# Nanobody mutations at a basic surface of the AbiEi antitoxin

The nanobody covers a lysine- and arginine-bearing surface of its target, the AbiEi antitoxin, a transcriptional regulator of a type IV toxin–antitoxin system. All structures and binding effects are computational predictions; none is measured.

Target: MYKIRNTDKQKILLQTDQRIFKTSDLALLWDIQNRNTLTKTIQRYIDRGILFRIYKGLYSTLPVEDLNKYEVGCAIGGPFSYISAETILAKEGIIFQDIKKITLFGKKQKEITIGDTTYLCRYLNDRFLLNRAGINDNKGYSVATVQRALADLRHINPKFFVDNNLSIREKEVNNLSKEIGYNDSSK

Starting nanobody: EVQLVESGGGLVQPGGSLRLSCAASGFSVSVRTMAWFRQAPGKEREFVAESDEEGDTSYGASVVGRFTMSRDDSKNTVYLQMNSLRAEDTAVYYCAAFRGLFRTLSYLYWGQGTLVTVSS

Here is the predicted structure of the unmutated complex.
Amino acid sequence: MYKIRNTDKQKILLQTDQRIFKTSDLALLWDIQNRNTLTKTIQRYIDRGILFRIYKGLYSTLPVEDLNKYEVGCAIGGPFSYISAETILAKEGIIFQDIKKITLFGKKQKEITIGDTTYLCRYLNDRFLLNRAGINDNKGYSVATVQRALADLRHINPKFFVDNNLSIREKEVNNLSKEIGYNDSSK
Amino acid sequence: EVQLVESGGGLVQPGGSLRLSCAASGFSVSVRTMAWFRQAPGKEREFVAESDEEGDTSYGASVVGRFTMSRDDSKNTVYLQMNSLRAEDTAVYYCAAFRGLFRTLSYLYWGQGTLVTVSS
Repeated sequence: MYKIRNTDKQKILLQTDQRIFKTSDLALLWDIQNRNTLTKTIQRYIDRGILFRIYKGLYSTLPVEDLNKYEVGCAIGGPFSYISAETILAKEGIIFQDIKKITLFGKKQKEITIGDTTYLCRYLNDRFLLNRAGINDNKGYSVATVQRALADLRHINPKFFVDNNLSIREKEVNNLSKEIGYNDSSK
Repeated sequence: EVQLVESGGGLVQPGGSLRLSCAASGFSVSVRTMAWFRQAPGKEREFVAESDEEGDTSYGASVVGRFTMSRDDSKNTVYLQMNSLRAEDTAVYYCAAFRGLFRTLSYLYWGQGTLVTVSS
């Protein structure tokens, strides 16, 4: 039986739901195990305008300005990262924040500016990061509910205060915090 | 078939050092994110270290500054150098590899683990 992984690497990229690819994604999609071959193939596709480099190791099929910012953020933040904190509170009208700043949680602290947008990924211990309560997973990114975003912010800043009247939502936030394991009673 | 085989575990005194190895087969470590996790008896699995295919590393808060992850692409192997070991580092250490596409596939393979005991 004729079994070719695909001699049209461009078609594979266009048929994938994802617009942003790590080097390891391209290796998997193109079935390339040799690093030098992979690097040369990636560079050829950049030279042809099929791929765009976001930074070393991260590529897209669209120019940076055309990319979904949540997708870019989660690619920077790595596996299990999700949009949360100030970005979600601002989206819900609870606080005001510069539209050019995207906040998320992930496995390591990282701040990077891509184009005119600054991405701030805060560290979250795996115990909490892998607990997906209050997180909606999409293709290429994940987004916290407002309850999760509040719980996350209070976890890293216990004195975080929202001057809106959120009394009805406080019980939901507290219940979610307990489910995640935040603010354990060992204090 | 994908296999990850850890080795190098053993008994070591507090303050000592140990180097773990993870030999991979069925894929090239040079194009994969690789990681170390650990699990102490009665505790949840804890992230220790990761190294992506570009050589960028990150560490869990409990080990940063004491542990170093590295790769040898020619041997298809990753390492965990553990220095200044403490009793709290006693655990089974697991090598893991991301297999799937970023965010769309199941993406961890696990080794069988190697036991590290830090005891005087």

Numbering runs sequentially along each chain, not by an antibody scheme. Initially, the binder's CDR1 meets target Gln33, Ala27, Arg35 and Leu38, its acidic CDR2 faces Lys22, Arg35 and Lys107, and CDR3 lies near Asp25. Each mutant is compared with the working design, the best so far. Mutated residues always belong to the binder.

## Phe27→Gly/Ser28→Arg/Phe98→Asp/Leu105→Ala

Carrying these mutations, the binder is predicted to bind far worse, with no reliable pose. Ser28 had a backbone hydrogen bond to target Gln33, which Phe27 grazed, while Phe98 and Leu105 had no stable target contact. Losing three hydrophobic side chains may unsettle the loops. The starting design stays.

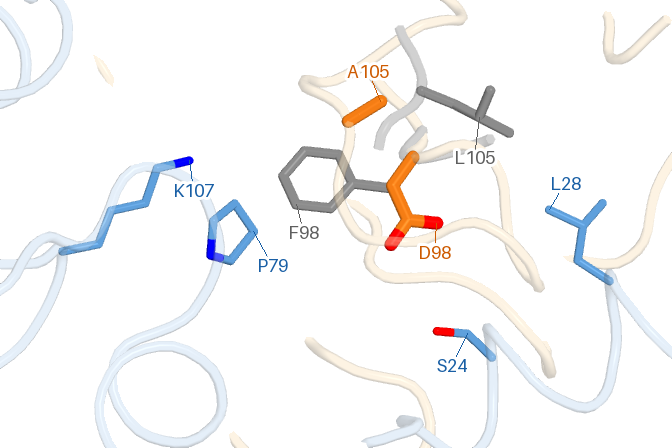
Leu105→Ala and Phe98→Asp overlaid on the earlier pose near target Leu28 and Pro79, with old side chains gray, new ones orange and target residues blue. Only one of the repeated predictions is pictured each time, with dashes for its possible hydrogen bonds; only those that persist from model to model count as bonds in the text.

## Thr33→Gln/Glu50→Asp/Ser58→Ala/Phe102→Tyr

This mutant is a stronger predicted hit. In CDR1, the longer Gln33 just reaches target Lys22, Ser24 and Pro79. In CDR2, Asp50 preserves the salt bridge to target Lys107, and Ala58 rests against that lysine, whereas serine grazed Lys108. Tyr102 trades phenylalanine's contacts with target Lys22, Asp25 and Ala75 for Gln18. No single mutation can be credited, and all four are carried forward.

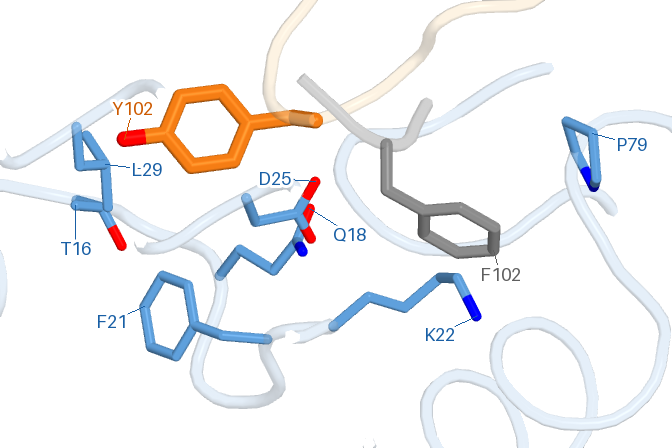
Phe102→Tyr with target Gln18, Lys22 and Asp25.

## Thr57→Ala/Leu101→Met

These mutations raise predicted affinity. Ala57 retains the backbone hydrogen bond to target Lys108. Flexible Met101 lies against target Gln18 and Asp25, where leucine met Asp25, Leu28 and Leu29. Binder Phe37, Ala58 and Thr104 gain contacts with target Phe80, Lys108 and Asp137, respectively. Binder Tyr102 leaves Gln18, while Arg103 loses its hydrogen bond to target Ser142 but escapes the like charge of Arg132. The gain may reflect this wider resettling. Both mutations are kept.

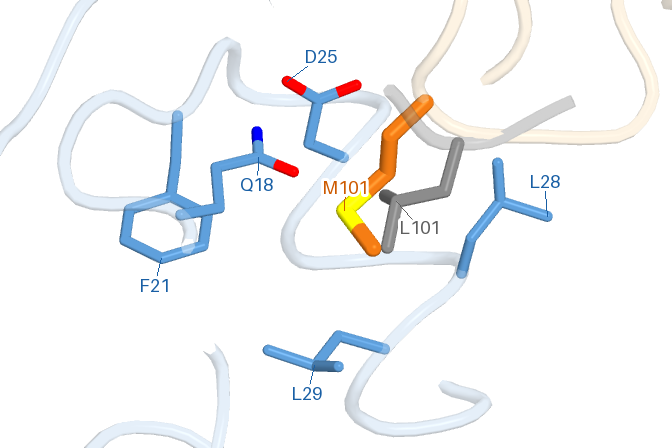
Leu101→Met with target Gln18, Asp25, Leu28 and Leu29.

## Asp56→Glu/Ala57→Thr

With this pair, the binder is predicted to bind like the working design. Asp56 formed salt bridges with target Lys108 and Lys110; glutamate keeps only the latter. The bond from position 57 to Lys108 persists, as expected of a backbone interaction. Neither mutation is adopted.

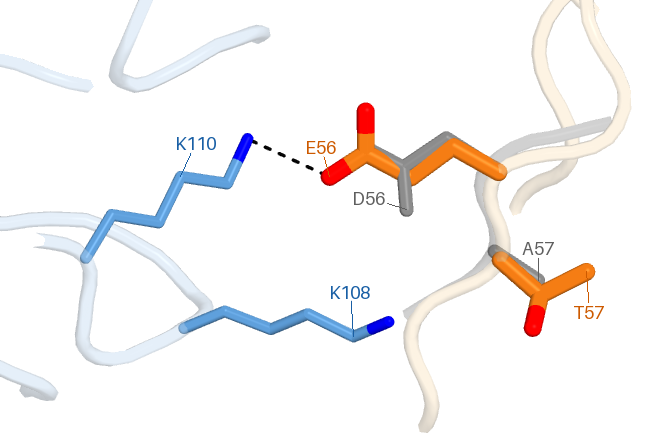
Asp56→Glu and Ala57→Thr with target Lys108 and Lys110.

## Gln33→Phe/Asp52→Glu/Gly100→Tyr/Thr104→Trp

This mutant is a far weaker predicted hit and has no dependable pose. Previously, Gln33 lay against target Pro79, Asp52 paired with Lys22, Gly100 brushed Leu28 and Thr104 met Asp137. Every replacement is larger, so crowding is plausible. The set is discarded.

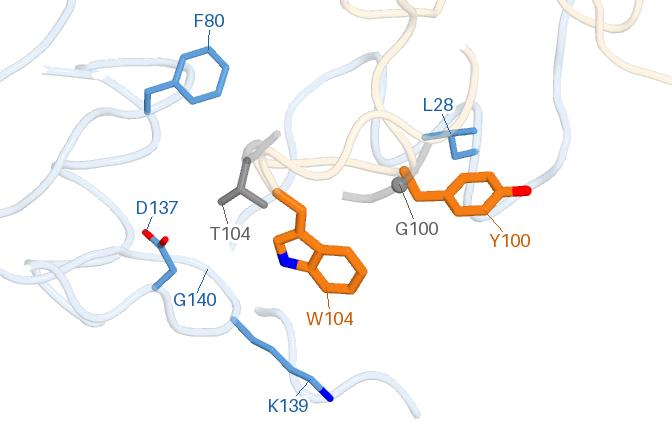
Thr104→Trp and Gly100→Tyr overlaid on the earlier pose near target Leu28, Phe80 and Asp137.

## Ser30→Pro/Asp56→Gln

These mutations sharply lower predicted affinity, leaving the pose uncertain. Proline constrains the backbone and lacks an amide hydrogen, which could disrupt Ser30's backbone bond to target Arg35. Neutral glutamine cannot reproduce Asp56's salt bridges to target Lys108 and Lys110. Neither is kept.

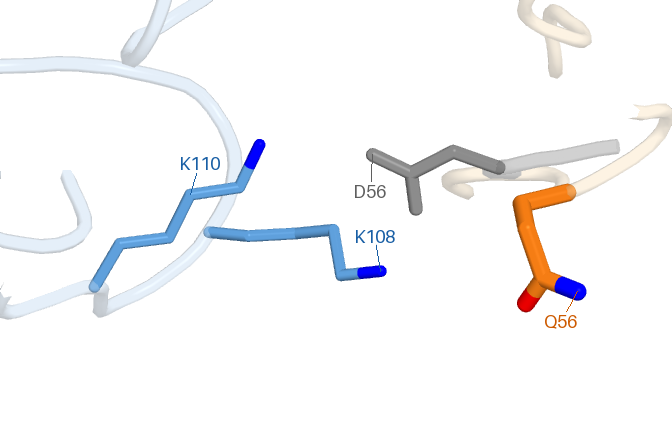
Asp56→Gln overlaid on the earlier pose beside target Lys108 and Lys110.

## Ser28→Gly/Ser30→Arg

Carrying this pair, the binder is predicted to bind far worse and finds no convincing placement. The serines made backbone hydrogen bonds to target Gln33 and Arg35, respectively. Glycine may loosen CDR1, and arginine brings positive charge toward Arg35. Both serines stay.

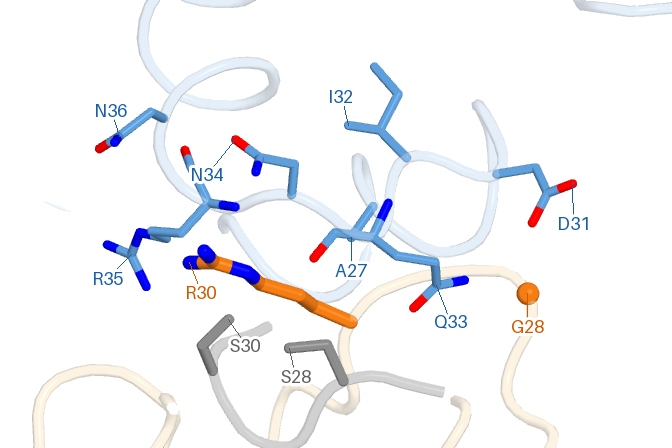
Ser28→Gly and Ser30→Arg overlaid on the earlier pose near target Gln33 and Arg35.

## Ser30→Pro/Leu105→Phe

This mutant is a much weaker predicted hit, without a reliable pose. Leu105 sat against target Phe80, where a rigid ring may fit poorly. The recurrence of Pro30 casts suspicion on the backbone bond to target Arg35, although proline is never tested alone. The pair is dropped.

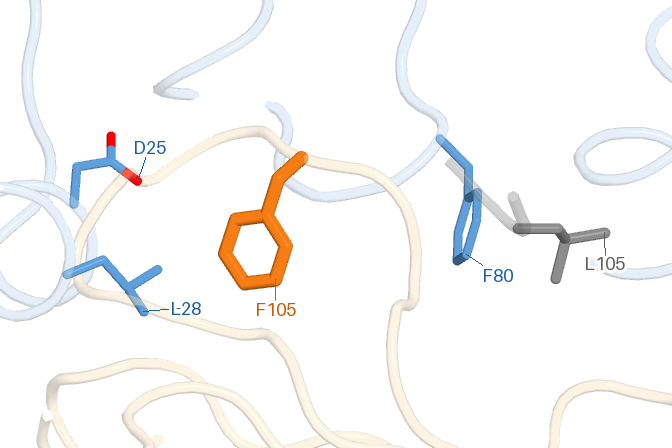
Leu105→Phe overlaid on the earlier pose near target Phe80.

## Asp56→Glu/Tyr107→Gly

These mutations increase predicted affinity. Glu56 again pairs with target Lys110 and gives up Lys108, while CDR3 position 107 has no stable target contact before or after. The contacts do not explain the gain, though an indirect effect on CDR3 shape is possible. Both enter the working design.

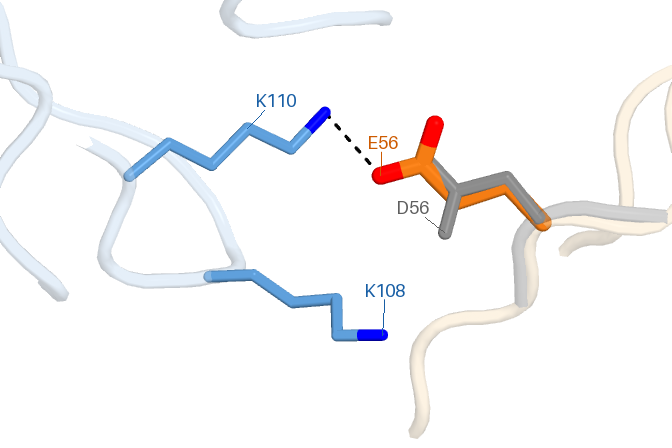
Asp56→Glu with target Lys108 and Lys110.

## Gln33→Thr/Met101→Leu

With these reversions, the binder is predicted to bind worse. The shorter Thr33 loses target Pro79 and only skims Lys22. Leu101 keeps target Gln18 and adds Leu28, but touches Asp25 without methionine's backbone hydrogen bond. Framework Phe47 also loses target Leu130. Gln33 and Met101 remain.

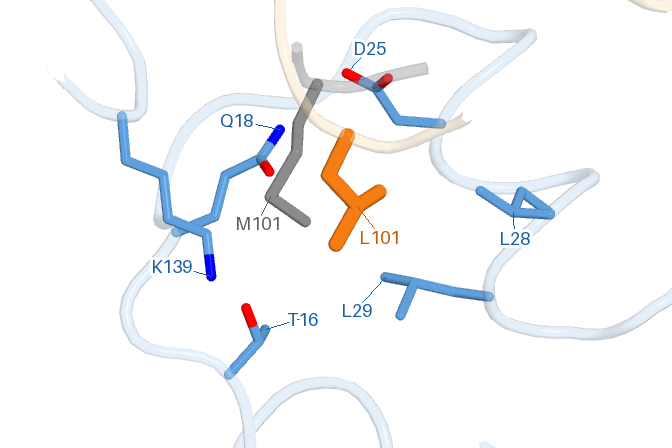
Met101→Leu with target Gln18, Asp25 and Leu28.

## Glu54→Asp/Glu56→Asp/Ala57→Thr/Ala58→Ser

This mutant is a weaker predicted hit. Asp54 keeps the salt bridge to target Arg35 but loses the Thr23 hydrogen bond and Gly57 contact, suggesting insufficient reach. Asp56 loses target Lys110, although aspartate reached it in earlier designs. Thr57 preserves the backbone bond, Ser58 shifts from target Lys107 to Lys108, and binder Phe47 leaves Leu130. None is retained.

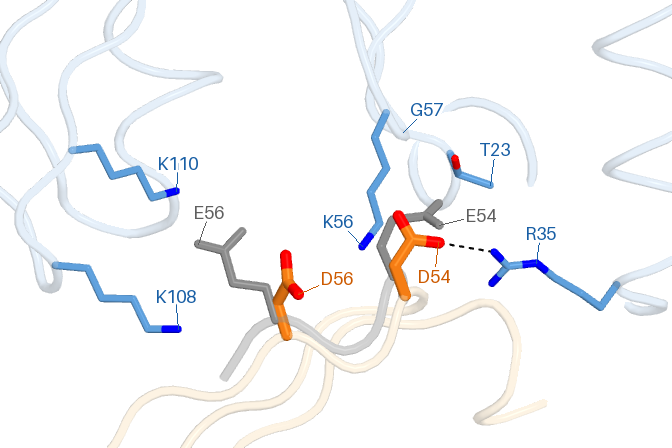
Glu54→Asp and Glu56→Asp with target Thr23, Arg35 and Lys110.

## Val31→Ile/Arg103→Phe

These mutations greatly lower predicted affinity, and no credible pose emerges. Val31 nestled among target Ala27, Arg35 and Leu38, where isoleucine may be too large. Arg103 lay against target Lys22 and Pro79, bonded to Ser24 and the Phe80 backbone, and formed a salt bridge with Asp25. Phenylalanine cannot supply arginine's charge or side-chain hydrogen bonds. The working design stands.

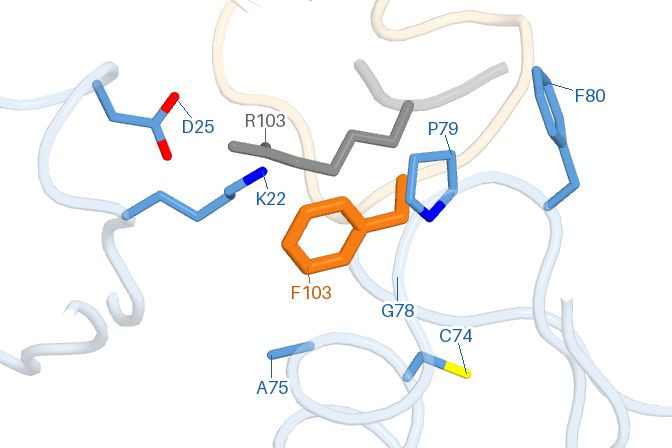
Arg103→Phe overlaid on the earlier pose near target Lys22, Asp25, Pro79 and Phe80.

## Ala57→Thr/Met101→Leu

Carrying this pair, the binder is predicted to bind about as well as the working design. Thr57 keeps the backbone bond to target Lys108. Leu101 contacts target Asp25 and Leu29, giving up Gln18 and the backbone bond, and binder Phe47 loses Leu130. Because leucine is tolerated here, the decline with Gln33→Thr/Met101→Leu probably owes more to position 33. The pair is not adopted.

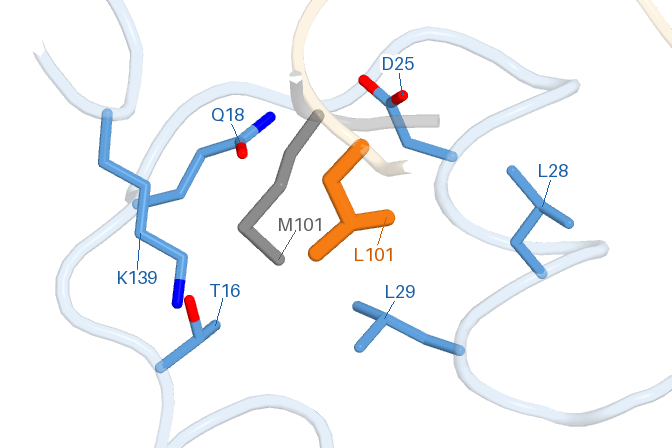
Met101→Leu with target Gln18, Asp25 and Leu29.

## Phe27→Glu/Ala58→Arg/Thr104→Tyr/Leu105→Gly

This mutant is a far weaker predicted hit with an unresolved pose. Arginine puts positive charge where Ala58 met target Lys107, and glycine removes Leu105's packing against target Phe80 and Leu130. Tyrosine adds bulk by target Asp137, and glutamate replaces the ring that brushed target Gln33. Any of these could contribute, and all are rejected.

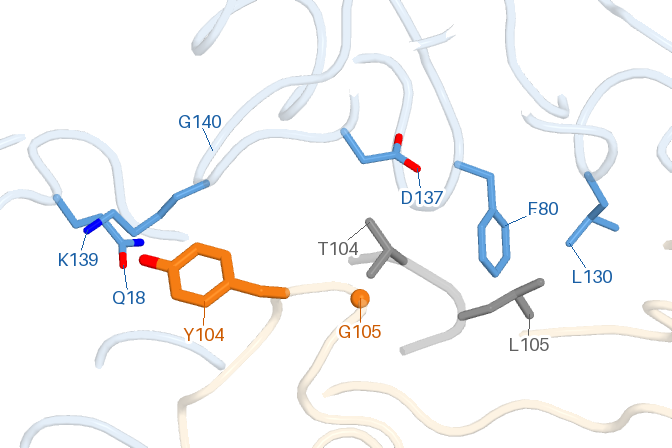
Thr104→Tyr and Leu105→Gly overlaid on the earlier pose near target Phe80, Leu130 and Asp137.

## Asp52→Glu/Ala58→Glu

These mutations markedly lower predicted affinity. Glu52 still pairs with target Lys22, Glu58 gains salt bridges to Lys107 and Lys108, and binder Glu54 gains packing against Arg35. However, binder Gln33 loses target Pro79, Phe47 loses Leu130, and Glu53 loses its bond to the Thr23 backbone. The longer side chains may displace the binder, outweighing the added charge pairing. Neither is kept.

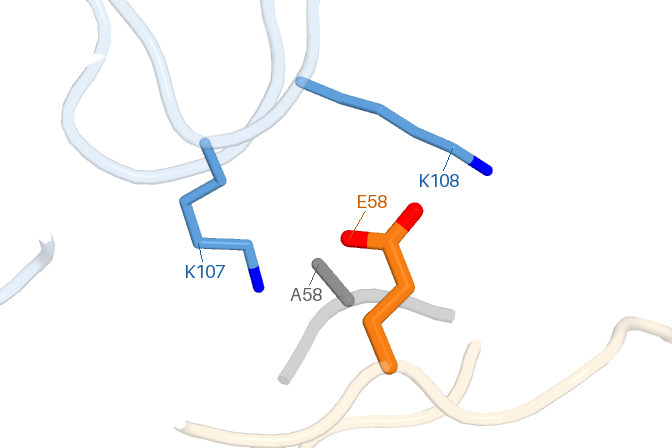
Ala58→Glu with target Lys107 and Lys108.

## Phe27→Ser/Tyr102→Arg

With this pair, the binder is predicted to bind far worse, with no trustworthy pose. Tyr102 rested against target Lys139, which could repel arginine. Phe27 only grazed target Gln33, so its role may be to support CDR1. The working design is unchanged.

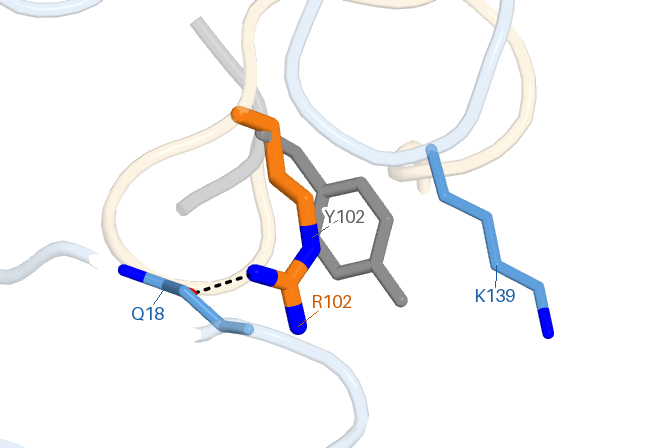
Tyr102→Arg overlaid on the earlier pose near target Gln18 and Lys139.

## The final design and what the target favors

The best design overall carries Thr33→Gln/Glu50→Asp/Asp56→Glu/Thr57→Ala/Ser58→Ala/Leu101→Met/Phe102→Tyr/Tyr107→Gly. It is predicted to bind far better than the starting nanobody, with a confidently modelled interface.

Final nanobody: EVQLVESGGGLVQPGGSLRLSCAASGFSVSVRQMAWFRQAPGKEREFVADSDEEGEAAYGASVVGRFTMSRDDSKNTVYLQMNSLRAEDTAVYYCAAFRGMYRTLSGLYWGQGTLVTVSS

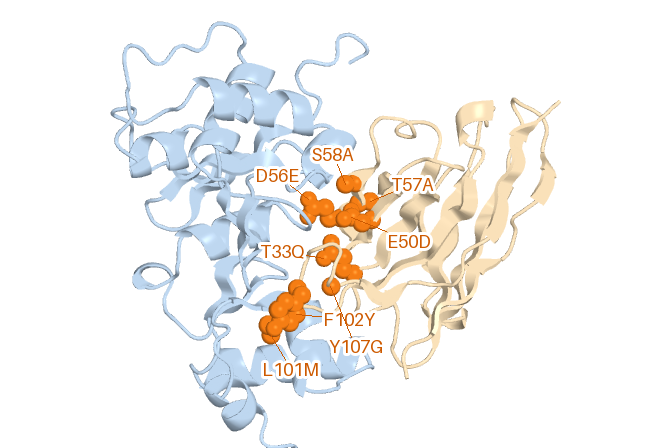
The final complex, with the target pale blue, the binder pale orange and side chains that differ from the start as orange spheres.

The predictions favor an acidic CDR2 matched in reach to the target's basic residues: Asp50 for Lys107, Asp52 for Lys22, Glu54 for Arg35 and an acid at 56 for Lys110, with Glu53 hydrogen-bonding to Thr23 and Ser24. Position 57 binds through its backbone and accepts alanine or threonine, while 58 appears best kept small.

In CDR1, they favor serines at 28 and 30 for backbone bonds, compact Val31, and glutamine at 33 to reach target Pro79. In CDR3, they favor methionine or leucine at 101, Tyr102 against target Lys139, and Arg103 paired with Asp25. Binder Phe37, Phe47, Phe98 and Leu105 cover the hydrophobic patch of target Pro79, Phe80 and Leu130.

Although these changes are only tested in combination, the predictions argue against proline at 30, bulky residues at 100 and 104, replacing Phe27, Arg103 or Leu105, and placing arginine beside the target's basic residues. They also disfavor extra salt bridges that come at the expense of the surrounding fit.